# Side-chain swaps in a minibinder against RecX

The target is the regulatory protein RecX from Lachnospiraceae, or possibly one domain of it: MAVKTVEDSSGTLNPLRRESLSEEERLYQRCKERSLYLLTGAAKTERRLREKLQKSEHYTEEIIERTLSFLKEYDYINDYRYCMQYLEENAHRRSAKDMQSKLYGRGVDGAVIREVLEDFQRKHREEKEESSFEEQRENEPERIALKRWLEKKSRNMDLSDWKERQKLTASLLRKGFSYSMIQEYLPCTL

The starting design is a 63-residue minibinder: MSEQERRRERLRPFAKSIKGRAKQLGAEGKITPPELVAYLNRLRNAAALGDKAEMEQIWRELQ

In silico complex, binder last:
Amino acid sequence: MAVKTVEDSSGTLNPLRRESLSEEERLYQRCKERSLYLLTGAAKTERRLREKLQKSEHYTEEIIERTLSFLKEYDYINDYRYCMQYLEENAHRRSAKDMQSKLYGRGVDGAVIREVLEDFQRKHREEKEESSFEEQRENEPERIALKRWLEKKSRNMDLSDWKERQKLTASLLRKGFSYSMIQEYLPCTL
Amino acid sequence: MSEQERRRERLRPFAKSIKGRAKQLGAEGKITPPELVAYLNRLRNAAALGDKAEMEQIWRELQ
């Protein structure tokens, strides 16, 4: 059993009051309080929170890293959770490549992004196990997203015109969809 | 629109109400900042999943 250490419960804190803490410990407590306040406003990745704290000039790198470790230990921040929530909200309207780029830009490590995307895709396939392989394929979030962008962008195009199809293909490539997937839904690009 | 997207859209006003209530309690000092962060994390996860039952549970705890 975890026994409360004397420092923990009886950290009785040496009847020390907050004002008797060393300057460094006071700054650490302030850094934690500031971080928790920022998190009440919006979810943040570890890097975005680090950058916000660094801008204040009041906290050393050591204090900031100590704060981030605390926040991760108590699950107040969690980049895996952040990415999963992002994917749940956006996968049906953005390409996988676009979402990965966005998450990377928000400071999430590429390995974490890759892990979350794999887990997300597996989760959605399992939820549709009763469907045929073709139904599972057609209901994949990225295919749904591609079909939505295709419908939206093609409203004012004459798709019997080869040049119009090339423009549409280029636009969808810029959104991060693969050429092979685009070809499945847009007839003949040559 | 997928079924999950439709569910999230229908629940968005409820999520906003829960968020507002949690922040009100935080401002009144009835929950601590760590507790508020934890509630907001729970709410975001439930809202992303369209989990109405969990959102209702959070709402009950905040009353």
């Amino acid at each position: 059993m975890a026994v409360k250490t004397v420092e923990d419960s009886s950290g009785t804190l040496n009847p020390l009051r907050r004002e008797s803490l060393s300057e460094e410990e006071r700054l650490y407590q302030r850094c934690k309080e500031r971080s928790l306040y920022l998190l009440t406003g919006a979810a943040k990745t570890e890097r975005r929170l680090r950058e916000k704290l660094q801008k204040s000039e009041h906290y050393t790198e050591e204090i900031i890293e100590r704060t981030l470790s605390f926040l991760k230990e108590y699950d107040y921040i969690n980049d895996y959770r952040y990415c999963m929530q992002y994917l749940e909200e956006n996968a049906h309207r953005r390409s996988a490549k676009d979402m990965q780029s966005k998450l990377y830009g928000r400071g999430v490590d590429g390995a974490v992004i890759r892990e979350v995307l794999e887990d997300f895709q597996r989760k959605h396939r399992e939820e549709k196990e009763e469907s045929s392989f073709e139904e599972q394929r057609e209901n994949e979030p990225e295919r749904i997203a591609l079909k939505r962008w295709l419908e939206k962008k093609s409203r004012n195009m004459d798709l019997s015109d080869w040049k119009e199809r090339q423009k549409l293909t280029a636009s969808l490539l810029r959104k991060g969809f693969s050429y092979s997937m685009i070809q499945e839904y847009l007839p003949c690009t040559l | 629109m997928s079924e999950q997207e439709r569910r999230r859209e229908r629940l968005r006003p409820f999520a906003k109400s829960i968020k507002g209530r949690a922040k009100q309690l935080g401002a009144e000092g009835k929950i601590t900042p760590p507790e508020l962060v934890a509630y907001l994390n729970r709410l975001r996860n439930a809202a992303a999943l369209g989990d109405k039952a969990e959102m209702e549970q959070i709402w009950r705890e905040l009353q």

The site has two main parts. Helix 2 of the binder lies across target L36, L39, T40, A42, A43 and Y76, a mostly nonpolar surface, and continues onto a polar stretch formed by target R81, Q85, E88 and E89. Binder helix 1 reaches target E88, H92 and R148.

All structures and binding effects described here are computed, and none has been measured. Each mutant is made from, and compared with, the working design, meaning the best design up to that point.

## Helix 2 and the N-terminus

The first mutant swaps A to Y at position 48 of helix 2, where the alanine rests against target Q85 and E89. After this swap, the binder is predicted to hold the target far more loosely than the starting design does. The mutant cannot be placed on the target reliably, so its contacts are unknown. The aromatic ring is probably too large for a space that suits a methyl group, and A48 stays.

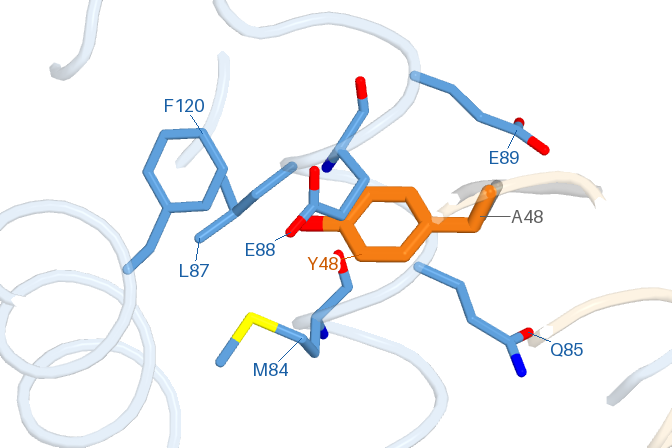
A to Y at position 48, laid onto the earlier design's pose, with the old side chain gray, the new one orange and target residues, including Q85, E88 and E89, blue. These views use one predicted model apiece and draw its polar contacts as dashes; some don't hold up in repeat predictions, and the text doesn't count them.

S to T at position 2 alters the N-terminal loop, where the serine only grazes target H92 and R148. Here the prediction is that binding goes up. The threonine sits against target H92 and I144, which suggests that its extra methyl group supplies useful nonpolar contact while the hydroxyl is retained. T2 enters the working design.

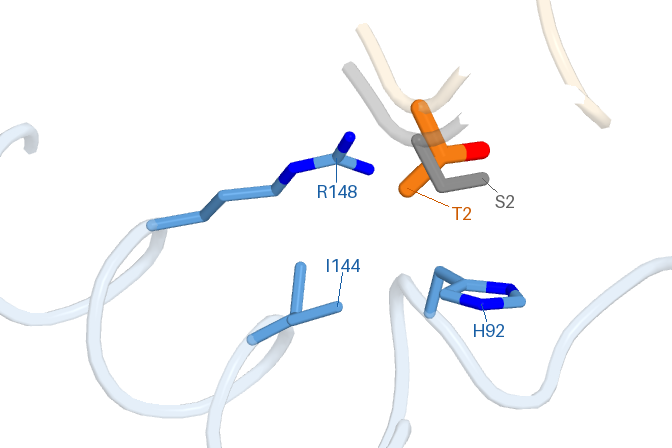
S to T at position 2, with target H92, I144 and R148.

L to T at position 49 replaces a helix 2 leucine that lies against target E88. Introducing this swap sharply lowers the binder's predicted affinity. The threonine still touches E88, so the contacts alone do not explain the loss. A shorter, β-branched side chain may cover less of the glutamate and support the helix less well. L49 is kept.

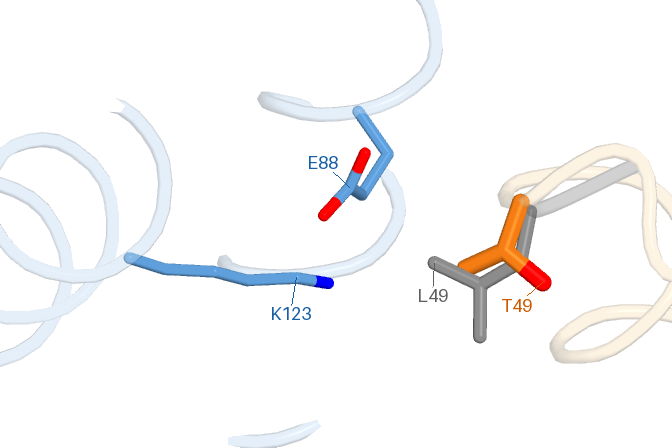
L to T at position 49, with target E88 and K123.

V to G at position 37 acts on a helix 2 valine nestled among target L36, L39 and Y76. The change seems to hurt modelled binding badly. No dependable bound arrangement emerges. Glycine presumably leaves this hydrophobic patch uncovered and also makes the helix more flexible, and the working design retains V37.

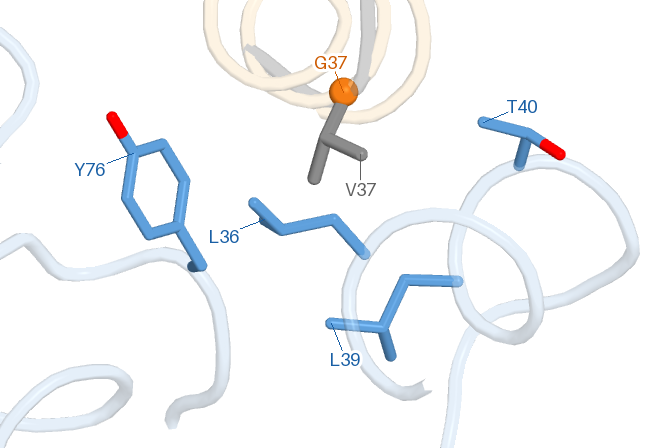
V to G at position 37, laid onto the earlier design's pose, with target L36, L39, T40 and Y76.

## Helix 1 and the start of helix 2

S to K at position 17 changes a helix 1 residue that has no consistent contact with the target. The binder with this swap is predicted to be a stronger hit than the working design. The lysine makes no consistent contact either, leaving the gain without a direct explanation. Its greater helix propensity or its positive charge might contribute indirectly. K17 is carried forward along with T2.

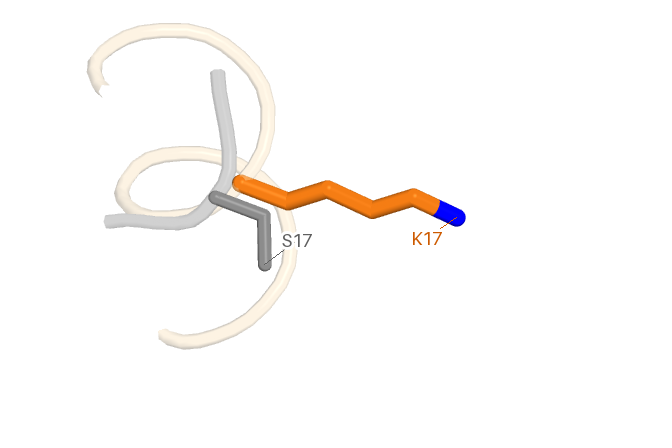
S to K at position 17, with no target residue near enough to be drawn.

P to E at position 34 falls near the start of helix 2, where the proline in the working design touches target S10, T12, L36 and Y76. Carrying this swap, the binder is expected to attach about as firmly as before. The glutamate keeps L36 and Y76 but loses S10 and T12, while binder E5 picks up target H92 and binder P33 picks up target L36. These shifts may roughly cancel, and P34 remains.

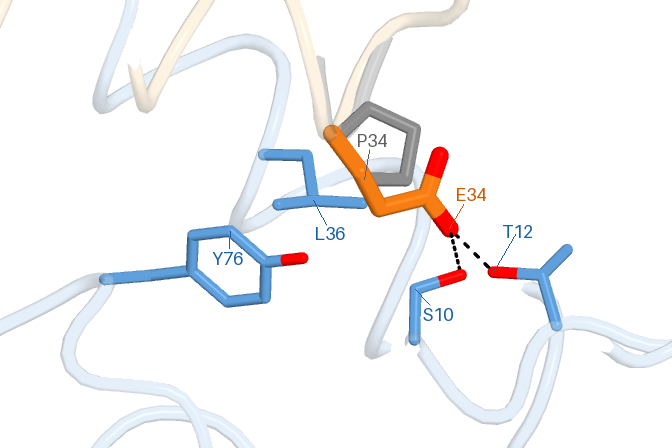
P to E at position 34, with target S10, T12, L36 and Y76.

R to E at position 8 reverses the charge of a helix 1 residue that hydrogen-bonds to the backbone of target E88. After the swap, the modelled hold on the target is far looser than that of the working design. The mutant has no trustworthy position on the target. Glutamate cannot donate the hydrogen bond that arginine does, and target E88 and E89 probably repel it. R8 stays.

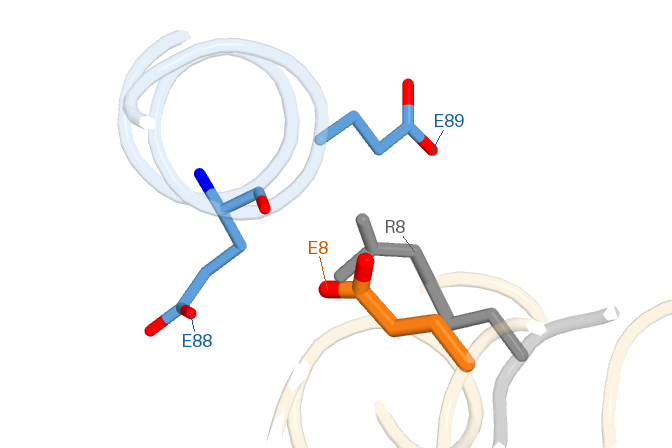
R to E at position 8, with target E88 and E89.

## The middle and end of helix 2

L to Q at position 40 puts an amide in place of a leucine that leans on target T40. The computed call is that binding is down by a wide margin. The glutamine still touches T40 and adds a hydrogen bond to its backbone. Elsewhere, binder E5 gains target H92, binder V37 gains target T40, and binder A48 loses target E89. The new hydrogen bond probably fails to repay the cost of removing water from an amide and giving up leucine's nonpolar surface. L40 is retained.

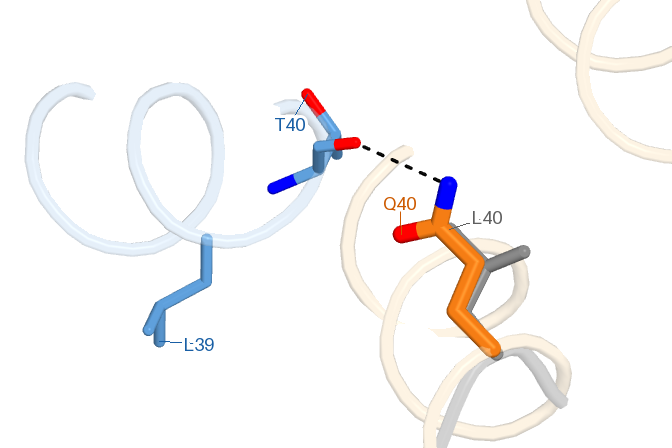
L to Q at position 40, with target L39 and T40.

A to L at position 48 returns to the alanine beside target Q85 and E89. Introducing leucine lowers the predicted affinity. The larger side chain reaches target E88 as well as Q85 and E89, but binder N41 loses its contact with target R81. Extra bulk may wedge the helix away from the target, consistent with the larger loss for tyrosine. The swap is not kept.

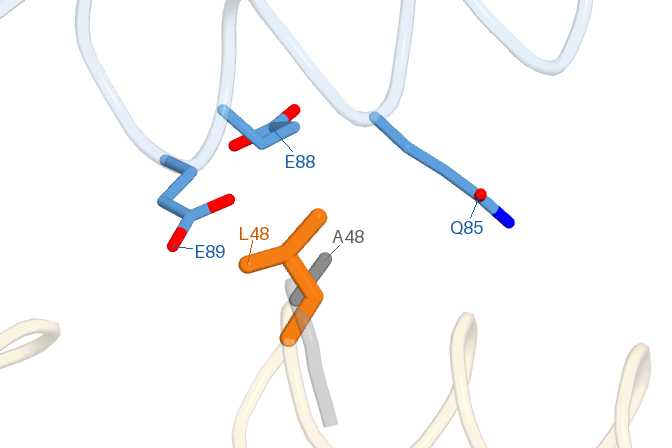
A to L at position 48, with target Q85, E88 and E89.

A to G at position 48 removes the methyl group that meets target Q85 and E89. This change seems to hurt predicted binding. The glycine has no lasting contact with the target and may also loosen the helix. Taken with the tyrosine and leucine mutants, the result suggests a close fit that alanine fills without crowding, and A48 remains.

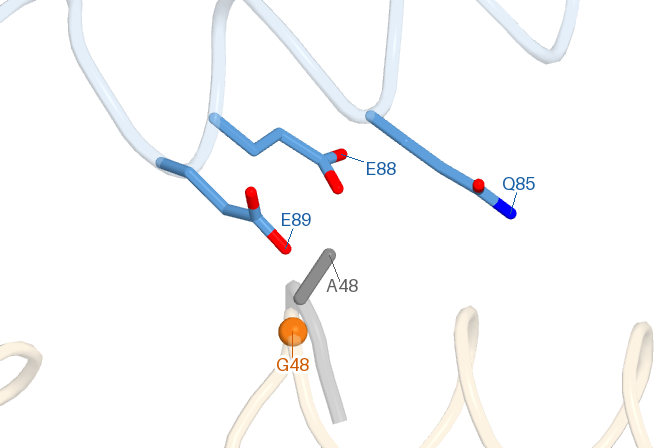
A to G at position 48, with target Q85, E88 and E89.

R to S at position 44 replaces an arginine that lies against target A43 in the working design. Carrying serine, the binder is expected to attach much less firmly. Its placement is too uncertain for contacts to be assigned. Serine is probably too short to reach A43, and it gives up a positive charge that may complement nearby target E89. The working design is unchanged.

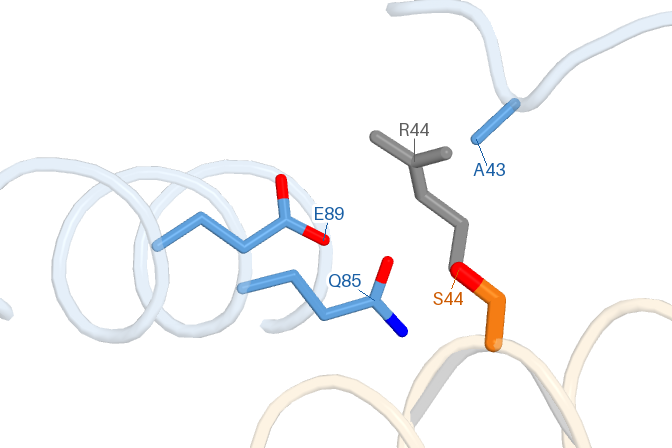
R to S at position 44, laid onto the earlier design's pose, with target A43, Q85 and E89.

R to T at position 44 exchanges the same arginine, next to target A43, for a β-branched residue. This binder is predicted to be a far weaker hit than the working design. Again no reliable complex is obtained. The two mutants suggest a need for arginine's length, its charge or both, although they do not separate these properties. R44 stays.

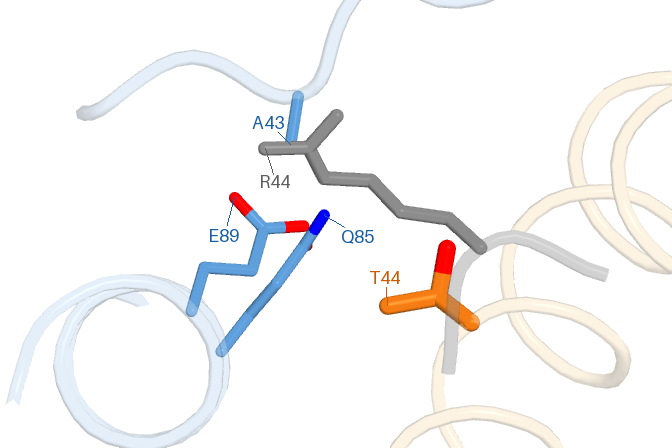
R to T at position 44, with target A43, Q85 and E89.

## The rim of the interface

P to L at position 33 alters the start of helix 2, where the proline has no regular partner on the target. After this swap, the binder is predicted to hold on more tightly than the working design does. The leucine settles against target E33, L36 and Y37, and binder R44 gains a hydrogen bond to the backbone of target T40. The longer nonpolar side chain likely extends the hydrophobic contact along the target helix. L33 joins T2 and K17 in the working design.

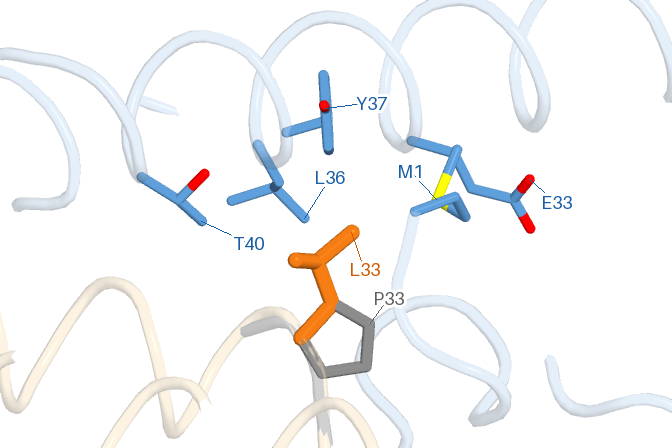
P to L at position 33, with target residues including E33, L36, Y37 and T40.

M to F at position 1 changes the first residue of the N-terminal loop, which only brushes target R148. The prediction is that binding stays essentially flat. Phenylalanine makes the same glancing contact, so neither side chain appears to contribute much. Binder M1 is kept.

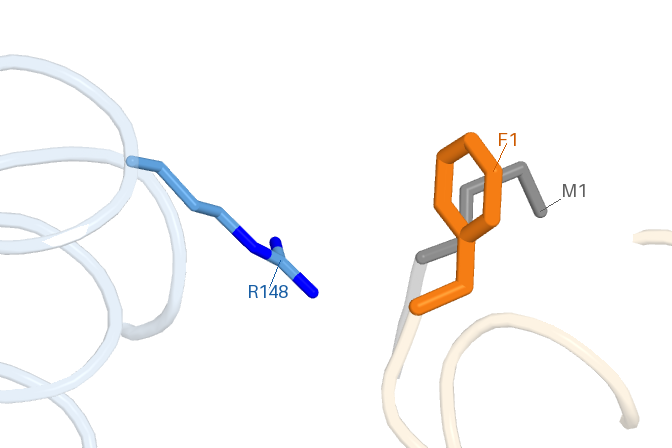
M to F at position 1, with target R148.

N to T at position 45 replaces a helix 2 asparagine with no persistent target contact. Introducing threonine leaves the predicted affinity about where it is. The new side chain just skims target R81, probably too lightly to matter, and N45 remains.

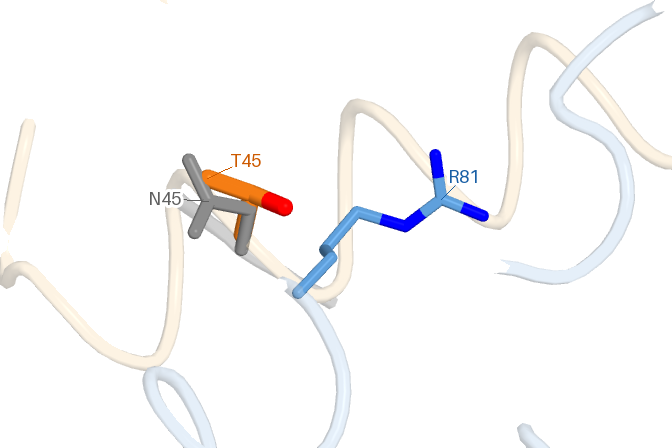
N to T at position 45, with target R81.

## The whole interface

The best design overall combines S to T at position 2, S to K at position 17 and P to L at position 33. It is predicted to bind far better than the starting design, and its interface is modelled with confidence.

Its sequence is: MTEQERRRERLRPFAKKIKGRAKQLGAEGKITLPELVAYLNRLRNAAALGDKAEMEQIWRELQ

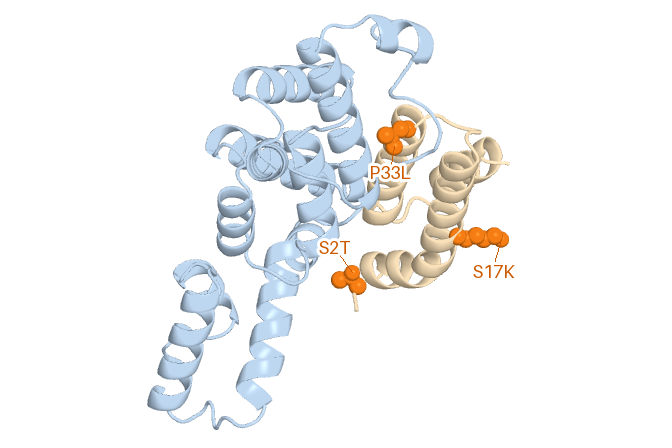
The whole final complex, with the target pale blue, the binder pale orange and the side chains that differ from the start shown as orange spheres.

The predictions favor a binder whose helix 2 presents nonpolar side chains to target L36, Y37, L39, T40 and Y76, with leucine at binder position 33, valine at 37 and leucine at 40. Position 34 accepts glutamate as well as proline. Farther along, they favor a long, positive arginine at 44, which in the final design touches target A42 and A43 and hydrogen-bonds to the backbone of target L39 and T40. A small alanine at 48 and a leucine at 49 suit the stretch around target Q85, E88 and E89.

Outside helix 2, the predictions favor arginine at binder position 8 for the backbone of target E88, threonine at 2 for target H92 and I144, and lysine at 17 despite its lack of a steady contact. Binder E5 forms a salt bridge with target R148, binder L36 touches target T40, and binder N41 hydrogen-bonds to the backbone of target Y76, but no mutant tests their importance. Positions 1 and 45 are indifferent to the swaps tried.

The choices predicted to weaken binding, and so best avoided, are glycine at 37 or 48, bulky residues at 48, an acidic residue at 8, short hydroxyl-bearing side chains at 44 or 49, and a polar amide at 40, even when it adds a hydrogen bond.